# Design review of an antibody Fv against a DUF6916 domain-containing protein from Azospirillaceae

Target sequence: MLDIVTRDMFFPHLDKKWVLEDGGGGYLELTLVKADPMHRTKIALVQRMPFLLIFRGPSDKIANEGTYNLSHPIVGTIEGVNVVPTMDLMDPDYPGARYYQVIFC

Starting Fv: VH: DVQLQESGPSLVKPSQTLSLTCSVTGDSVSKNFWSWIRKFPGNRLEYMGYVFSPEITFYNPSLKSRISITRDTSKNQYYLDLNSVTTEDTATYYCANSGLNYWGQGTLVTVSA VL: DIVLTQSPATLSVTPGNSVSLSCRASQSIEKQLHWYQQKSHESPRLLIKAVSTRLSGIPSRFSGSGSGTDFTLSINSVETEDFGMYFCQQYKSDNLTFGGGTKLEIK

Co-folded model of the target and the binder:
């Protein structure tokens, strides 16, 4: 499943809401704000172009680094996604927002 | 594999509430988005809406004042309630999972006096 | 609402021949389009995601193309099991819409 996921599955869904779910009933609503290709190295033996997703989350809830399910009602559910908190993007429209990254190699 | 099965009445009178149940096996209702779609006579499909949790729902604007989609995680079921039905609500109703890759078999509901 | 117009409404074909089914959107939906198959007395079956990504188990004779407003589902060498209804569906807007369908039938 994860090895067939591509950036093009996400880029059309910029600014749409996704749900991060921890397998135990905990969940967090996130907004996809970046879906960027990663042109890190030409020598990597990868089967897919690496890409980065950045999600914006609420200021009053936090997801720790871990493995989660990432769901959208139409795009579907991607299980076992590694999610890492990342730096604030300092968007003045979203003060105090928390940001998370997902990397697909 | 996820399996979905619709159940409920096949005949509903105008002005009443249409209530359907989707029973899910092979996945947890608490962990995913769950949709309702209907197909009218003449092969027109309409997306009705979804539920993830009581706080995360979507309803088609054409139905928003009449529709409710809820879930019961202890029974692993989710539900459609459509109020104030008319004969134009006669359709085959389907439940489906996130991504719409698993569908129930569908249940025909006729609205008739 | 984003209107999806499918043409032709009915397409008659002899098994072994190839066909193309058209879906046109009333405004750009980029690549946010799925294709479904529905045979008589069955539920819809998702064939192709995001214009061109075939689901596991879908035969390679099915392919999709397009971007923006014009989209095509191609079936190379139609088999008897392929007859039925085909629908496109957009998800660019939260108010999802389906096309009116194309009936693929034996000539």
């Amino acid at each position: 499943m994860l090895d067939i996921v591509t950036r093009d599955m996400f880029f059309p869904h910029l600014d749409k809401k996704w749900v991060l779910e921890d397998g135990g009933g905990g969940y967090l609503e996130l907004t996809l704000v970046k879906a960027d290709p990663m042109h890190r190295t030409k020598i990597a033996l990868v089967q897919r172009m690496p890409f980065l997703l950045i999600f914006r989350g609420p200021s009053d809830k936090i997801a720790n680094e871990g493995t989660y399910n990432l769901s959208h009602p139409i795009v579907g559910t991607i299980e076992g996604v590694n999610v890492v908190p990342t730096m604030d993007l300092m968007d003045p429209d979203y003060p105090g927002a928390r940001y998370y990254q997902v990397i697909f190699c | 594999d996820v399996q979905l099965q619709e159940s409920g009445p096949s005949l509903v009178k105008p002005s009443q509430t249409l209530s359907l149940t989707c029973s899910v096996t092979g996945d947890s209702v608490s962990k995913n988005f769950w949709s309702w779609i209907r197909k009218f006579p003449g092969n027109r499909l309409e997306y009705m809406g979804y539920v993830f949790s009581p706080e995360i729902t979507f309803y088609n604007p054409s139905l928003k004042s009449r529709i409710s989609i809820t879930r019961d995680t202890s029974k692993n079921q989710y539900y459609l309630d459509l109020n104030s039905v008319t004969t134009e609500d006669t359709a085959t109703y389907y439940c489906a999972n996130s991504g719409l890759n698993y569908w129930g078999q569908g249940t025909l509901v006729t609205v008739s006096a | 609402d984003i209107v999806l117009t499918q043409s032709p409404a009915t397409l008659s074909v002899t098994p072994g021949n190839s066909v193309s089914l058209s879906c046109r959107a009333s405004q750009s939906i980029e690549k946010q389009l799925h294709w479904y198959q529905q045979k008589s007395h069955e539920s819809p079956r998702l064939l192709i995601k995001a214009v061109s990504t075939r689901l596991s188990g879908i035969p390679s004779r099915f392919s999709g193309s397009g971007s923006g407003t014009d989209f095509t589902l191609s079936i190379n060498s139609v088999e008897t099991e392929d007859f039925g209804m085909y629908f496109c569906q957009q998800y660019k807007s939260d108010n999802l819409t389906f096309g009116g369908g194309t009936k693929l039938e034996i000539k």

The site comprised the target's H72–G76 loop, neighboring strand residues including V19, E21, Y27, S71 and T77, and a patch around P12, H13 and K16. The heavy chain faced the strands, the light chain faced the patch, and both met the loop. Binder residues carry H: or L: for heavy or light chain, target residues have no prefix, and numbering is sequential along each chain.

All structures and outcomes here were computed, and none was measured in a laboratory. Each variant was made from, and compared with, the best design so far, called the working design.

Variant 1. H:S98Y/L:K92E changed both third CDRs. The serine had hydrogen-bonded to T77 and the H72 backbone and rested against G76, while the lysine's backbone had bonded to K16. The variant ranked far worse and was dropped. No reliable binding mode emerged. Tyrosine may have been too large for the serine's niche, though the charge reversal could also have contributed.

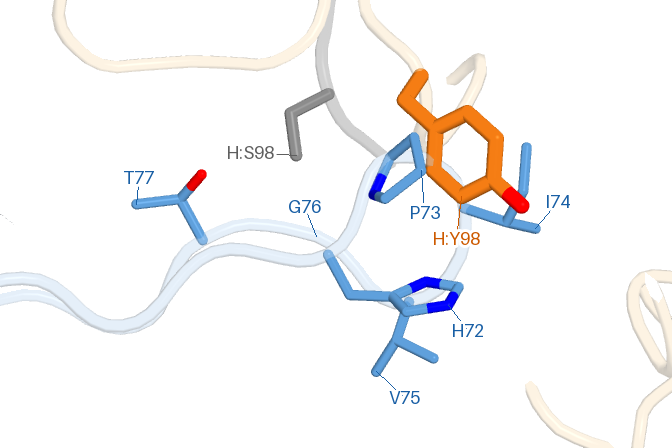
H:S98Y laid onto the earlier design's pose beside target H72–T77, with the old side chain gray, the new one orange and target residues blue. The close-ups each come from a single predicted structure, whose polar contacts are dashed; the discussion ignores those that don't recur across predictions.

Variant 2. L:S93G removed a CDR-L3 side chain that only grazed K16. The ranking was essentially unchanged, and the starting design stayed. Glycine remained just as peripheral, although H:S98 lost its packing against G76. The serine probably contributed little.

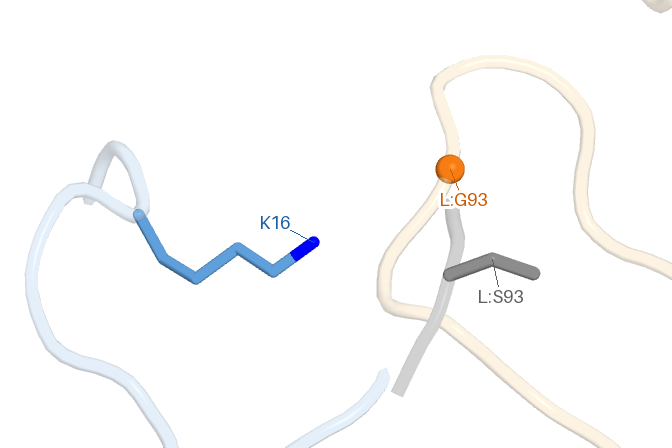
L:S93G near target K16.

Variant 3. H:G99P/L:L96Y altered a CDR-H3 glycine that shared a backbone hydrogen bond with P73 and a CDR-L3 leucine that touched I74. The pair ranked better and became the working design. Proline gave up that bond but packed against I74 and G76, and tyrosine covered P73 and I74. H:S98 traded its T77 bond for one to the P73 backbone, and the H:N32 backbone bonded to E21. A stiffer CDR-H3 or fuller cover of the nonpolar loop could explain the gain.

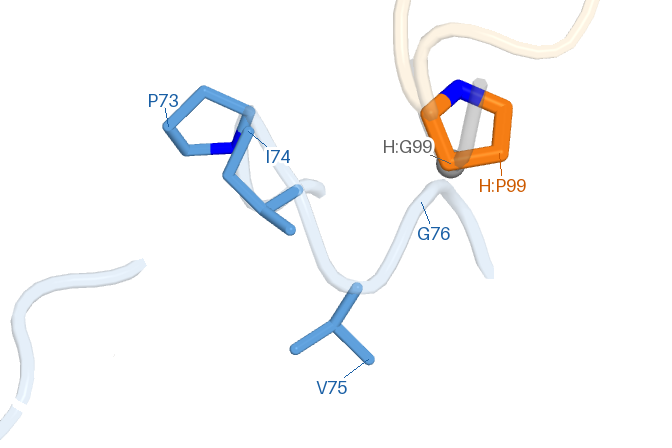
H:G99P against target P73, I74, V75 and G76.

Variant 4. H:P99R put a long, charged residue where proline had met I74 and G76. The calculation disfavored it, so proline stayed. Arginine lay against V75 and G76 and bonded to the V75 backbone, but H:S98 lost its bonds to H72 and P73, and H:N32 its bond to E21. The proline ring may have been holding its neighbors in position.

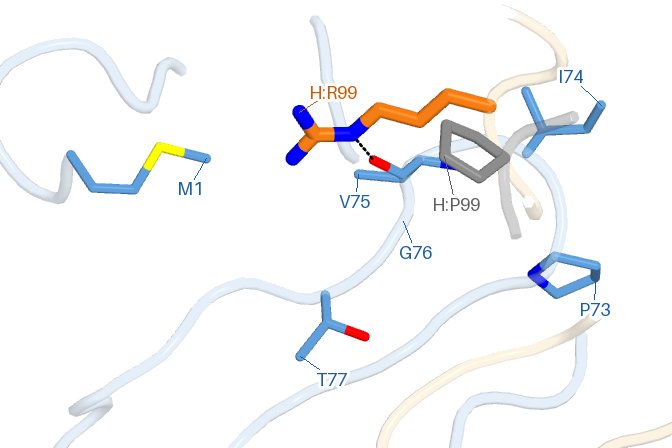
H:P99R beside target P73–T77.

Variant 5. L:Y96I replaced the ring covering P73 and I74 with a branched aliphatic side chain. It ranked about level, and tyrosine was retained. Isoleucine touched only I74, so the extra reach to P73 seemed dispensable. This pointed to proline as the likelier source of the gain in variant 3.

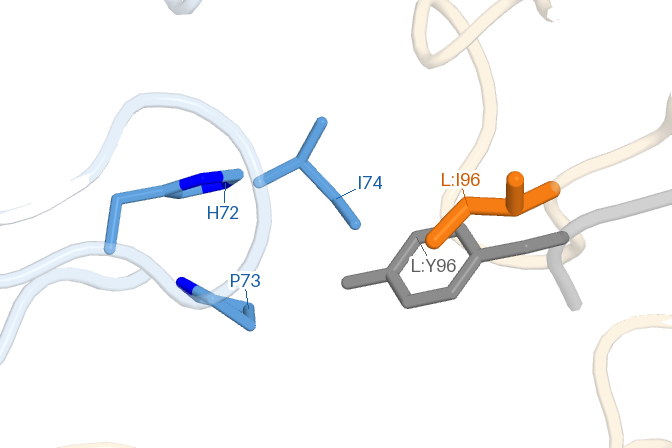
L:Y96I near target H72, P73 and I74.

Variant 6. L:H34V/L:K92W changed a CDR-L1 histidine that leaned on I74 and the lysine whose backbone bonded to K16. The calculation showed no clear preference, and neither mutation was kept. Valine scarcely reached I74, while tryptophan preserved the K16 bond, plausibly because that bond needed only the main chain.

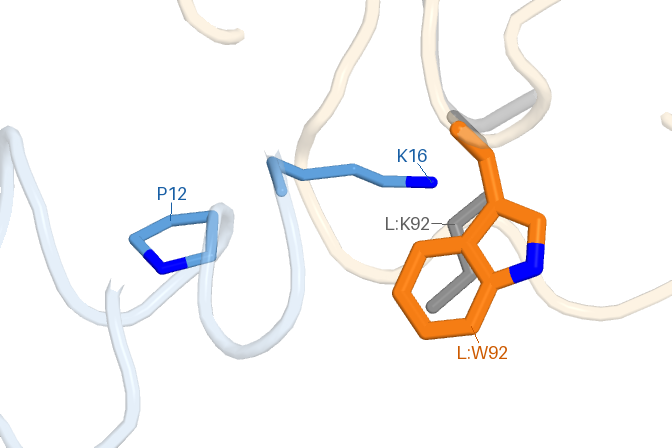
L:K92W near target P12 and K16.

Variant 7. H:F33G removed the CDR-H1 ring that spanned V19, S71, H72 and P73. It was strongly disfavored and was discarded. The complex could no longer be modelled with confidence. Glycine presumably left a hollow where the ring had bridged the strands and the loop.

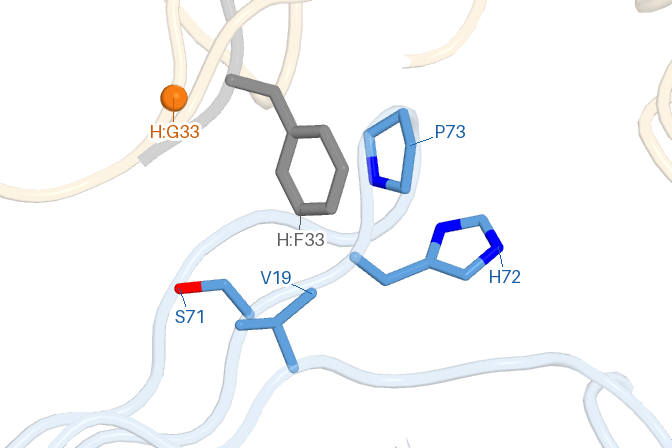
H:F33G beside target V19, S71, H72 and P73.

Variant 8. H:P99S placed a small polar residue at the proline's contact with I74 and G76. This ranked worse and was set aside. Serine bonded to the I74 backbone, but the H:S98 and H:N32 bonds lost with arginine disappeared again. Since a small residue did this too, the missing ring was a likelier cause than crowding.

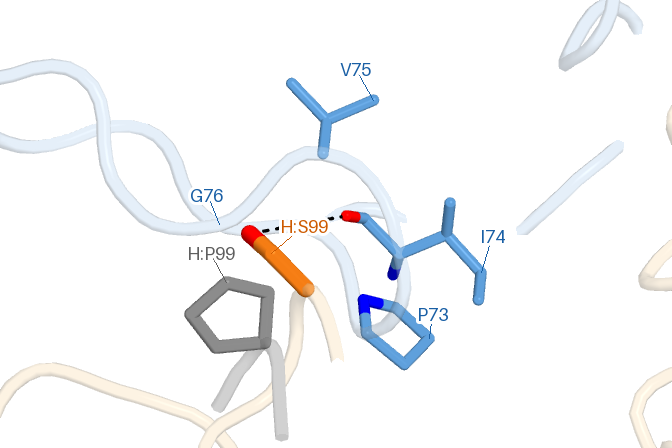
H:P99S beside target P73–G76.

Variant 9. L:Q32G/L:K92Y replaced a CDR-L1 glutamine bonded to K16 and the P12 backbone, along with the lysine whose backbone also held K16. The pair was disfavored, leaving the working design in place. Tyrosine settled against P12, glycine hardly reached it, and the backbone bond of L:Y91 moved from K16 to H13. Having no side chain at L:32 may have left this patch underfilled, but neither mutation was isolated.

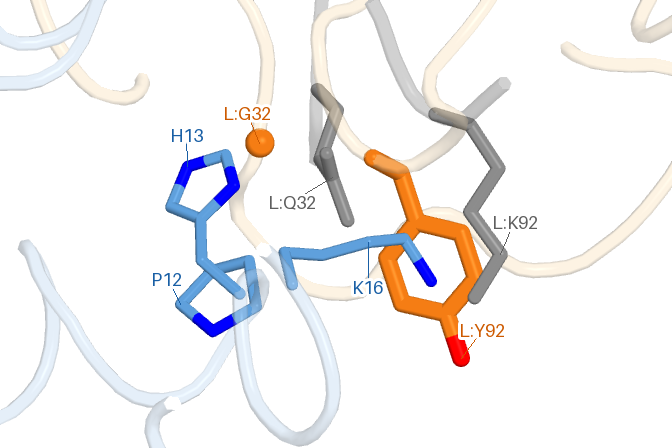
L:Q32G/L:K92Y near target P12, H13 and K16.

Variant 10. H:F52K/H:P99W exchanged the CDR-H2 ring lying across V19, E21 and Y27, and the proline against I74 and G76. The variant ranked far worse and was abandoned. It yielded no dependable complex. Lysine probably covered the strand surface poorly despite the nearby E21, and tryptophan removed the proline's constraint while adding bulk. Either might have sufficed.

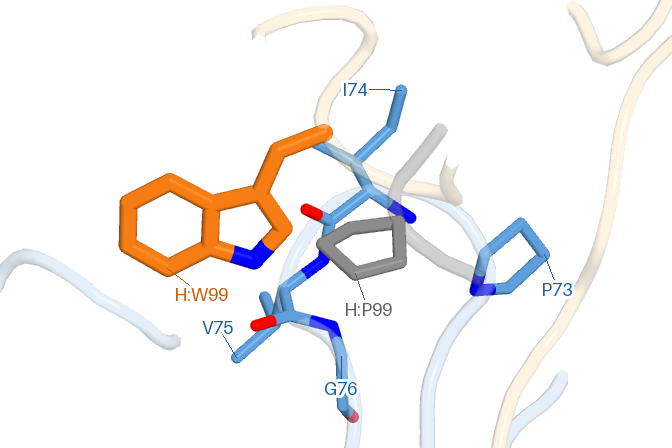
H:P99W beside target P73–G76.

Variant 11. H:P99T/L:Y91W changed the same proline and a CDR-L3 tyrosine that touched H13, I74 and V75 and bonded through its backbone to K16. The calculation strongly disfavored the pair, and it was not kept. Threonine only skimmed the loop, and the H:S98 and H:N32 bonds were lost again. Tryptophan met P12, H13 and I74 but missed V75 and K16. Its poorer fit may have compounded the loss of proline.

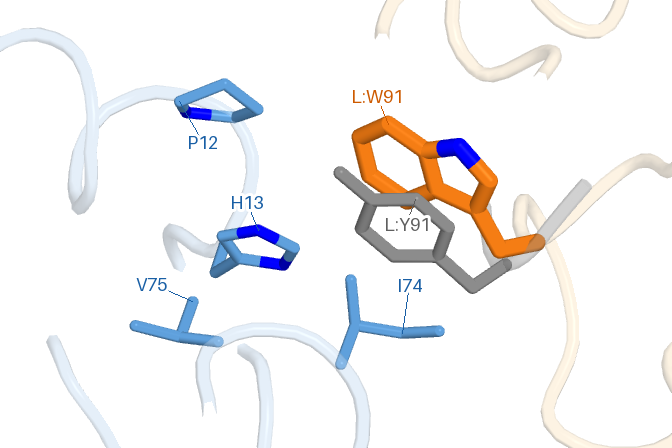
L:Y91W among target P12, H13, I74 and V75.

Variant 12. H:P99L offered I74 and G76 a larger nonpolar side chain in place of proline. It ranked worse, and proline remained. Leucine made only glancing contact with P73 and I74, and the same neighboring bonds vanished. Hydrophobicity alone apparently could not replace the ring's shape and backbone restraint.

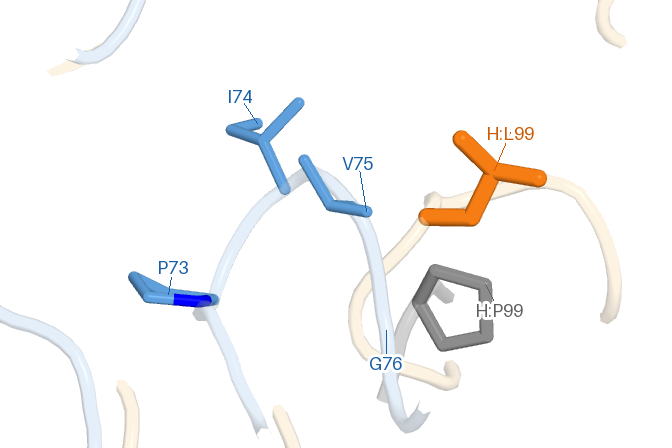
H:P99L beside target P73–G76.

Variant 13. H:S53A/L:Q89L replaced a CDR-H2 serine that touched and hydrogen-bonded to Y27, and a CDR-L3 glutamine at the fringe of I74. The calculation favored the pair, which became the working design. Alanine still packed against Y27, now joined by H:E55, leucine made firmer contact with I74, and L:Q32 gained a bond to H13. Nonpolar contact may have suited both sites, but the credit could not be divided.

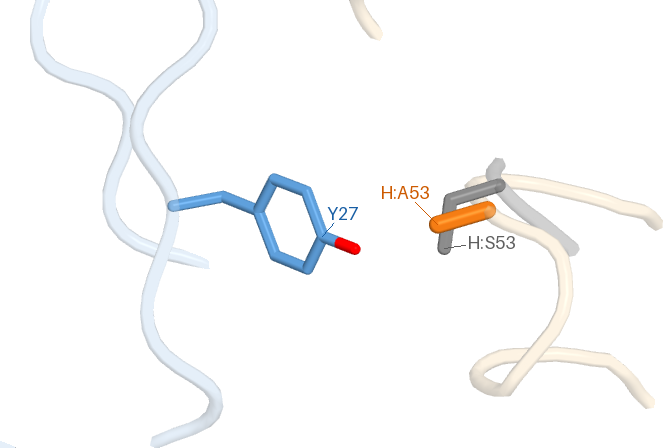
H:S53A against target Y27.

Variant 14. L:Q32V replaced the glutamine that by now touched P12 and H13 and bonded to H13, K16 and the P12 backbone. The variant ranked better and was carried forward. Valine packed only against P12, L:E30 joined it there, and L:D94 regained a salt bridge with K16 seen in the starting design. L:H34 and L:K49 lost their bonds to the loop backbone. A compact nonpolar group probably suited P12 and may have freed K16 for the aspartate.

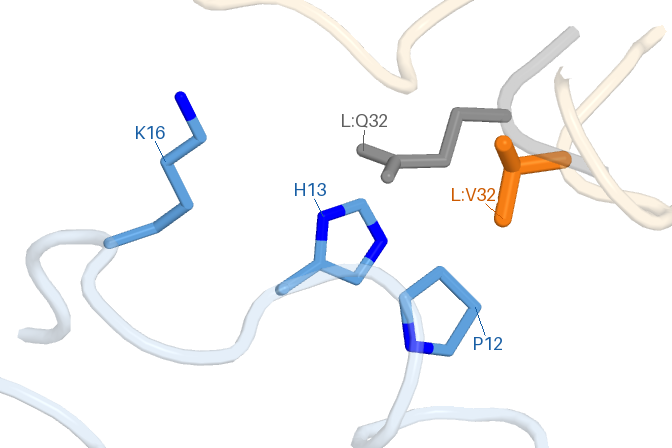
L:Q32V near target P12, H13 and K16.

Variant 15. H:S98Q lengthened the residue that sat against P73 and bonded to the H72 and P73 backbones. It ranked far worse, so serine stayed. Glutamine kept the P73 contacts but lost the H72 bond, and L:Y91 came away from V75. These modest changes did not fully explain so large a drop, but together with variant 1 they suggested a niche sized for a short side chain.

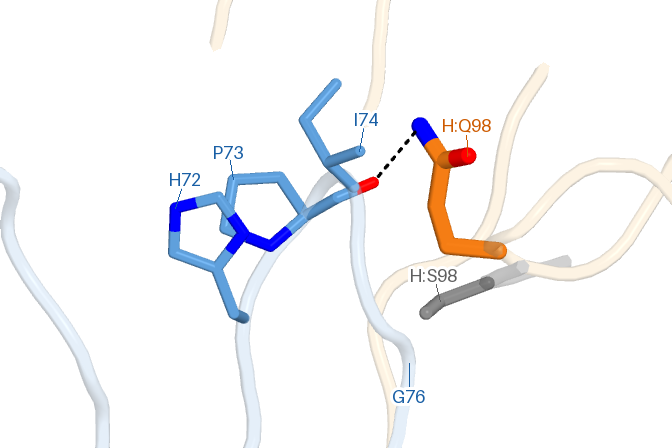
H:S98Q beside target H72, P73, I74 and G76.

Variant 16. H:L100F enlarged a CDR-H3 residue that packed against I74. The ranking hardly moved, and leucine was retained. Phenylalanine also met I74, and new backbone-mediated bonds appeared elsewhere, while H:P99, L:E30 and L:Y91 each lost some packing. The gains and losses may have cancelled.

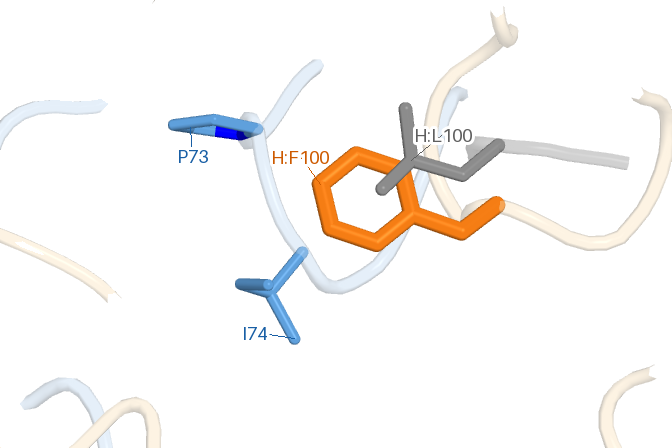
H:L100F near target P73 and I74.

Variant 17. L:Y91S/L:D94L replaced the tyrosine spanning H13, I74 and V75 and the aspartate paired with K16. The result was strongly disfavored and was not adopted. Serine touched only I74, and leucine found no stable partner. Losing the aromatic cover, the charge pair or both probably accounted for the fall.

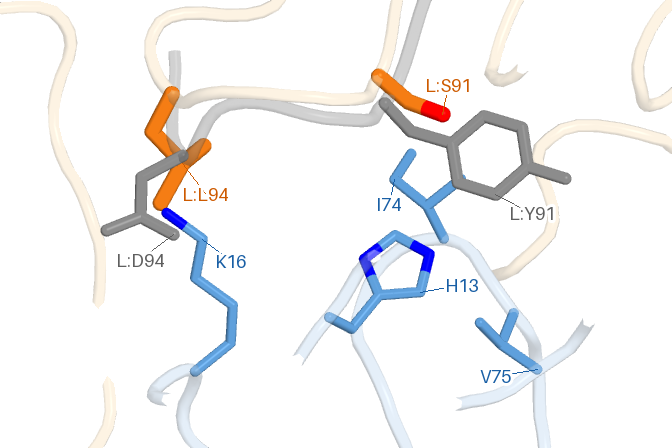
L:Y91S/L:D94L near target H13, K16, I74 and V75.

Variant 18. H:F33Y/L:E30D added a hydroxyl to the ring over V19, S71, H72 and P73 and shortened the CDR-L1 glutamate beside P12. It ranked on a par with the working design, which stood. Tyrosine lost V19 but kept the other contacts, and aspartate still touched P12. Both changes seemed conservative enough to preserve the fit.

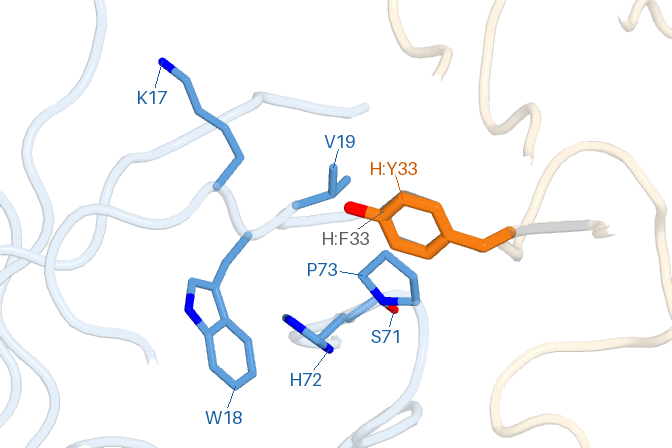
H:F33Y near target V19, S71, H72 and P73.

The best design overall was variant 14, which carried H:S53A/H:G99P/L:Q32V/L:Q89L/L:L96Y. It ranked far better than the start, and its interface was predicted with confidence.

Final Fv: VH: DVQLQESGPSLVKPSQTLSLTCSVTGDSVSKNFWSWIRKFPGNRLEYMGYVFAPEITFYNPSLKSRISITRDTSKNQYYLDLNSVTTEDTATYYCANSPLNYWGQGTLVTVSA VL: DIVLTQSPATLSVTPGNSVSLSCRASQSIEKVLHWYQQKSHESPRLLIKAVSTRLSGIPSRFSGSGSGTDFTLSINSVETEDFGMYFCLQYKSDNYTFGGGTKLEIK

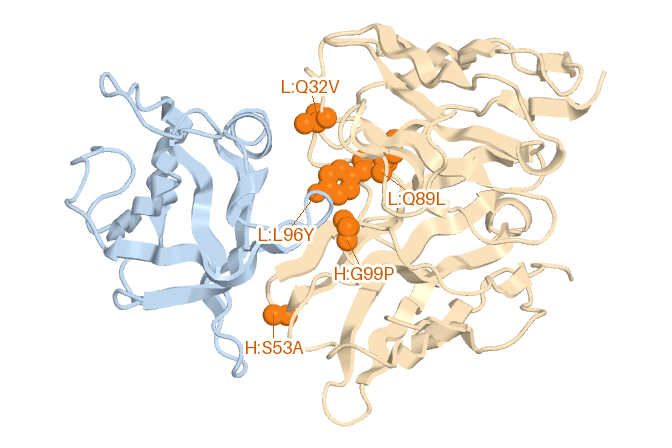
The whole final complex, with the target pale blue, the binder pale orange and side chains that differ from the start as orange spheres.

The predictions favored a binder that enclosed the target's P73–I74 loop tip with nonpolar side chains and bonded to the adjacent backbone. That meant a short hydroxyl side chain at H:98, proline at H:99, an aromatic ring at H:33 and probably tyrosine at L:91. H:100 and L:96 accepted either aliphatic or aromatic residues against I74.

On the flanks, the favored design covered V19 and Y27 with H:F52 and H:I56, placed H:A53 against Y27, met P12 with valine at L:32, and paired L:D94 with K16. Only the valine's benefit was shown by a single mutation.

The calculations argued against enlarging H:98, replacing H:P99 or stripping the ring from H:33. They also disfavored variants that altered H:F52, L:Y91 or L:D94, though only in combinations. Extra hydrogen bonds were a poor guide on this target, where close nonpolar fit and a well-held CDR-H3 appeared to matter more.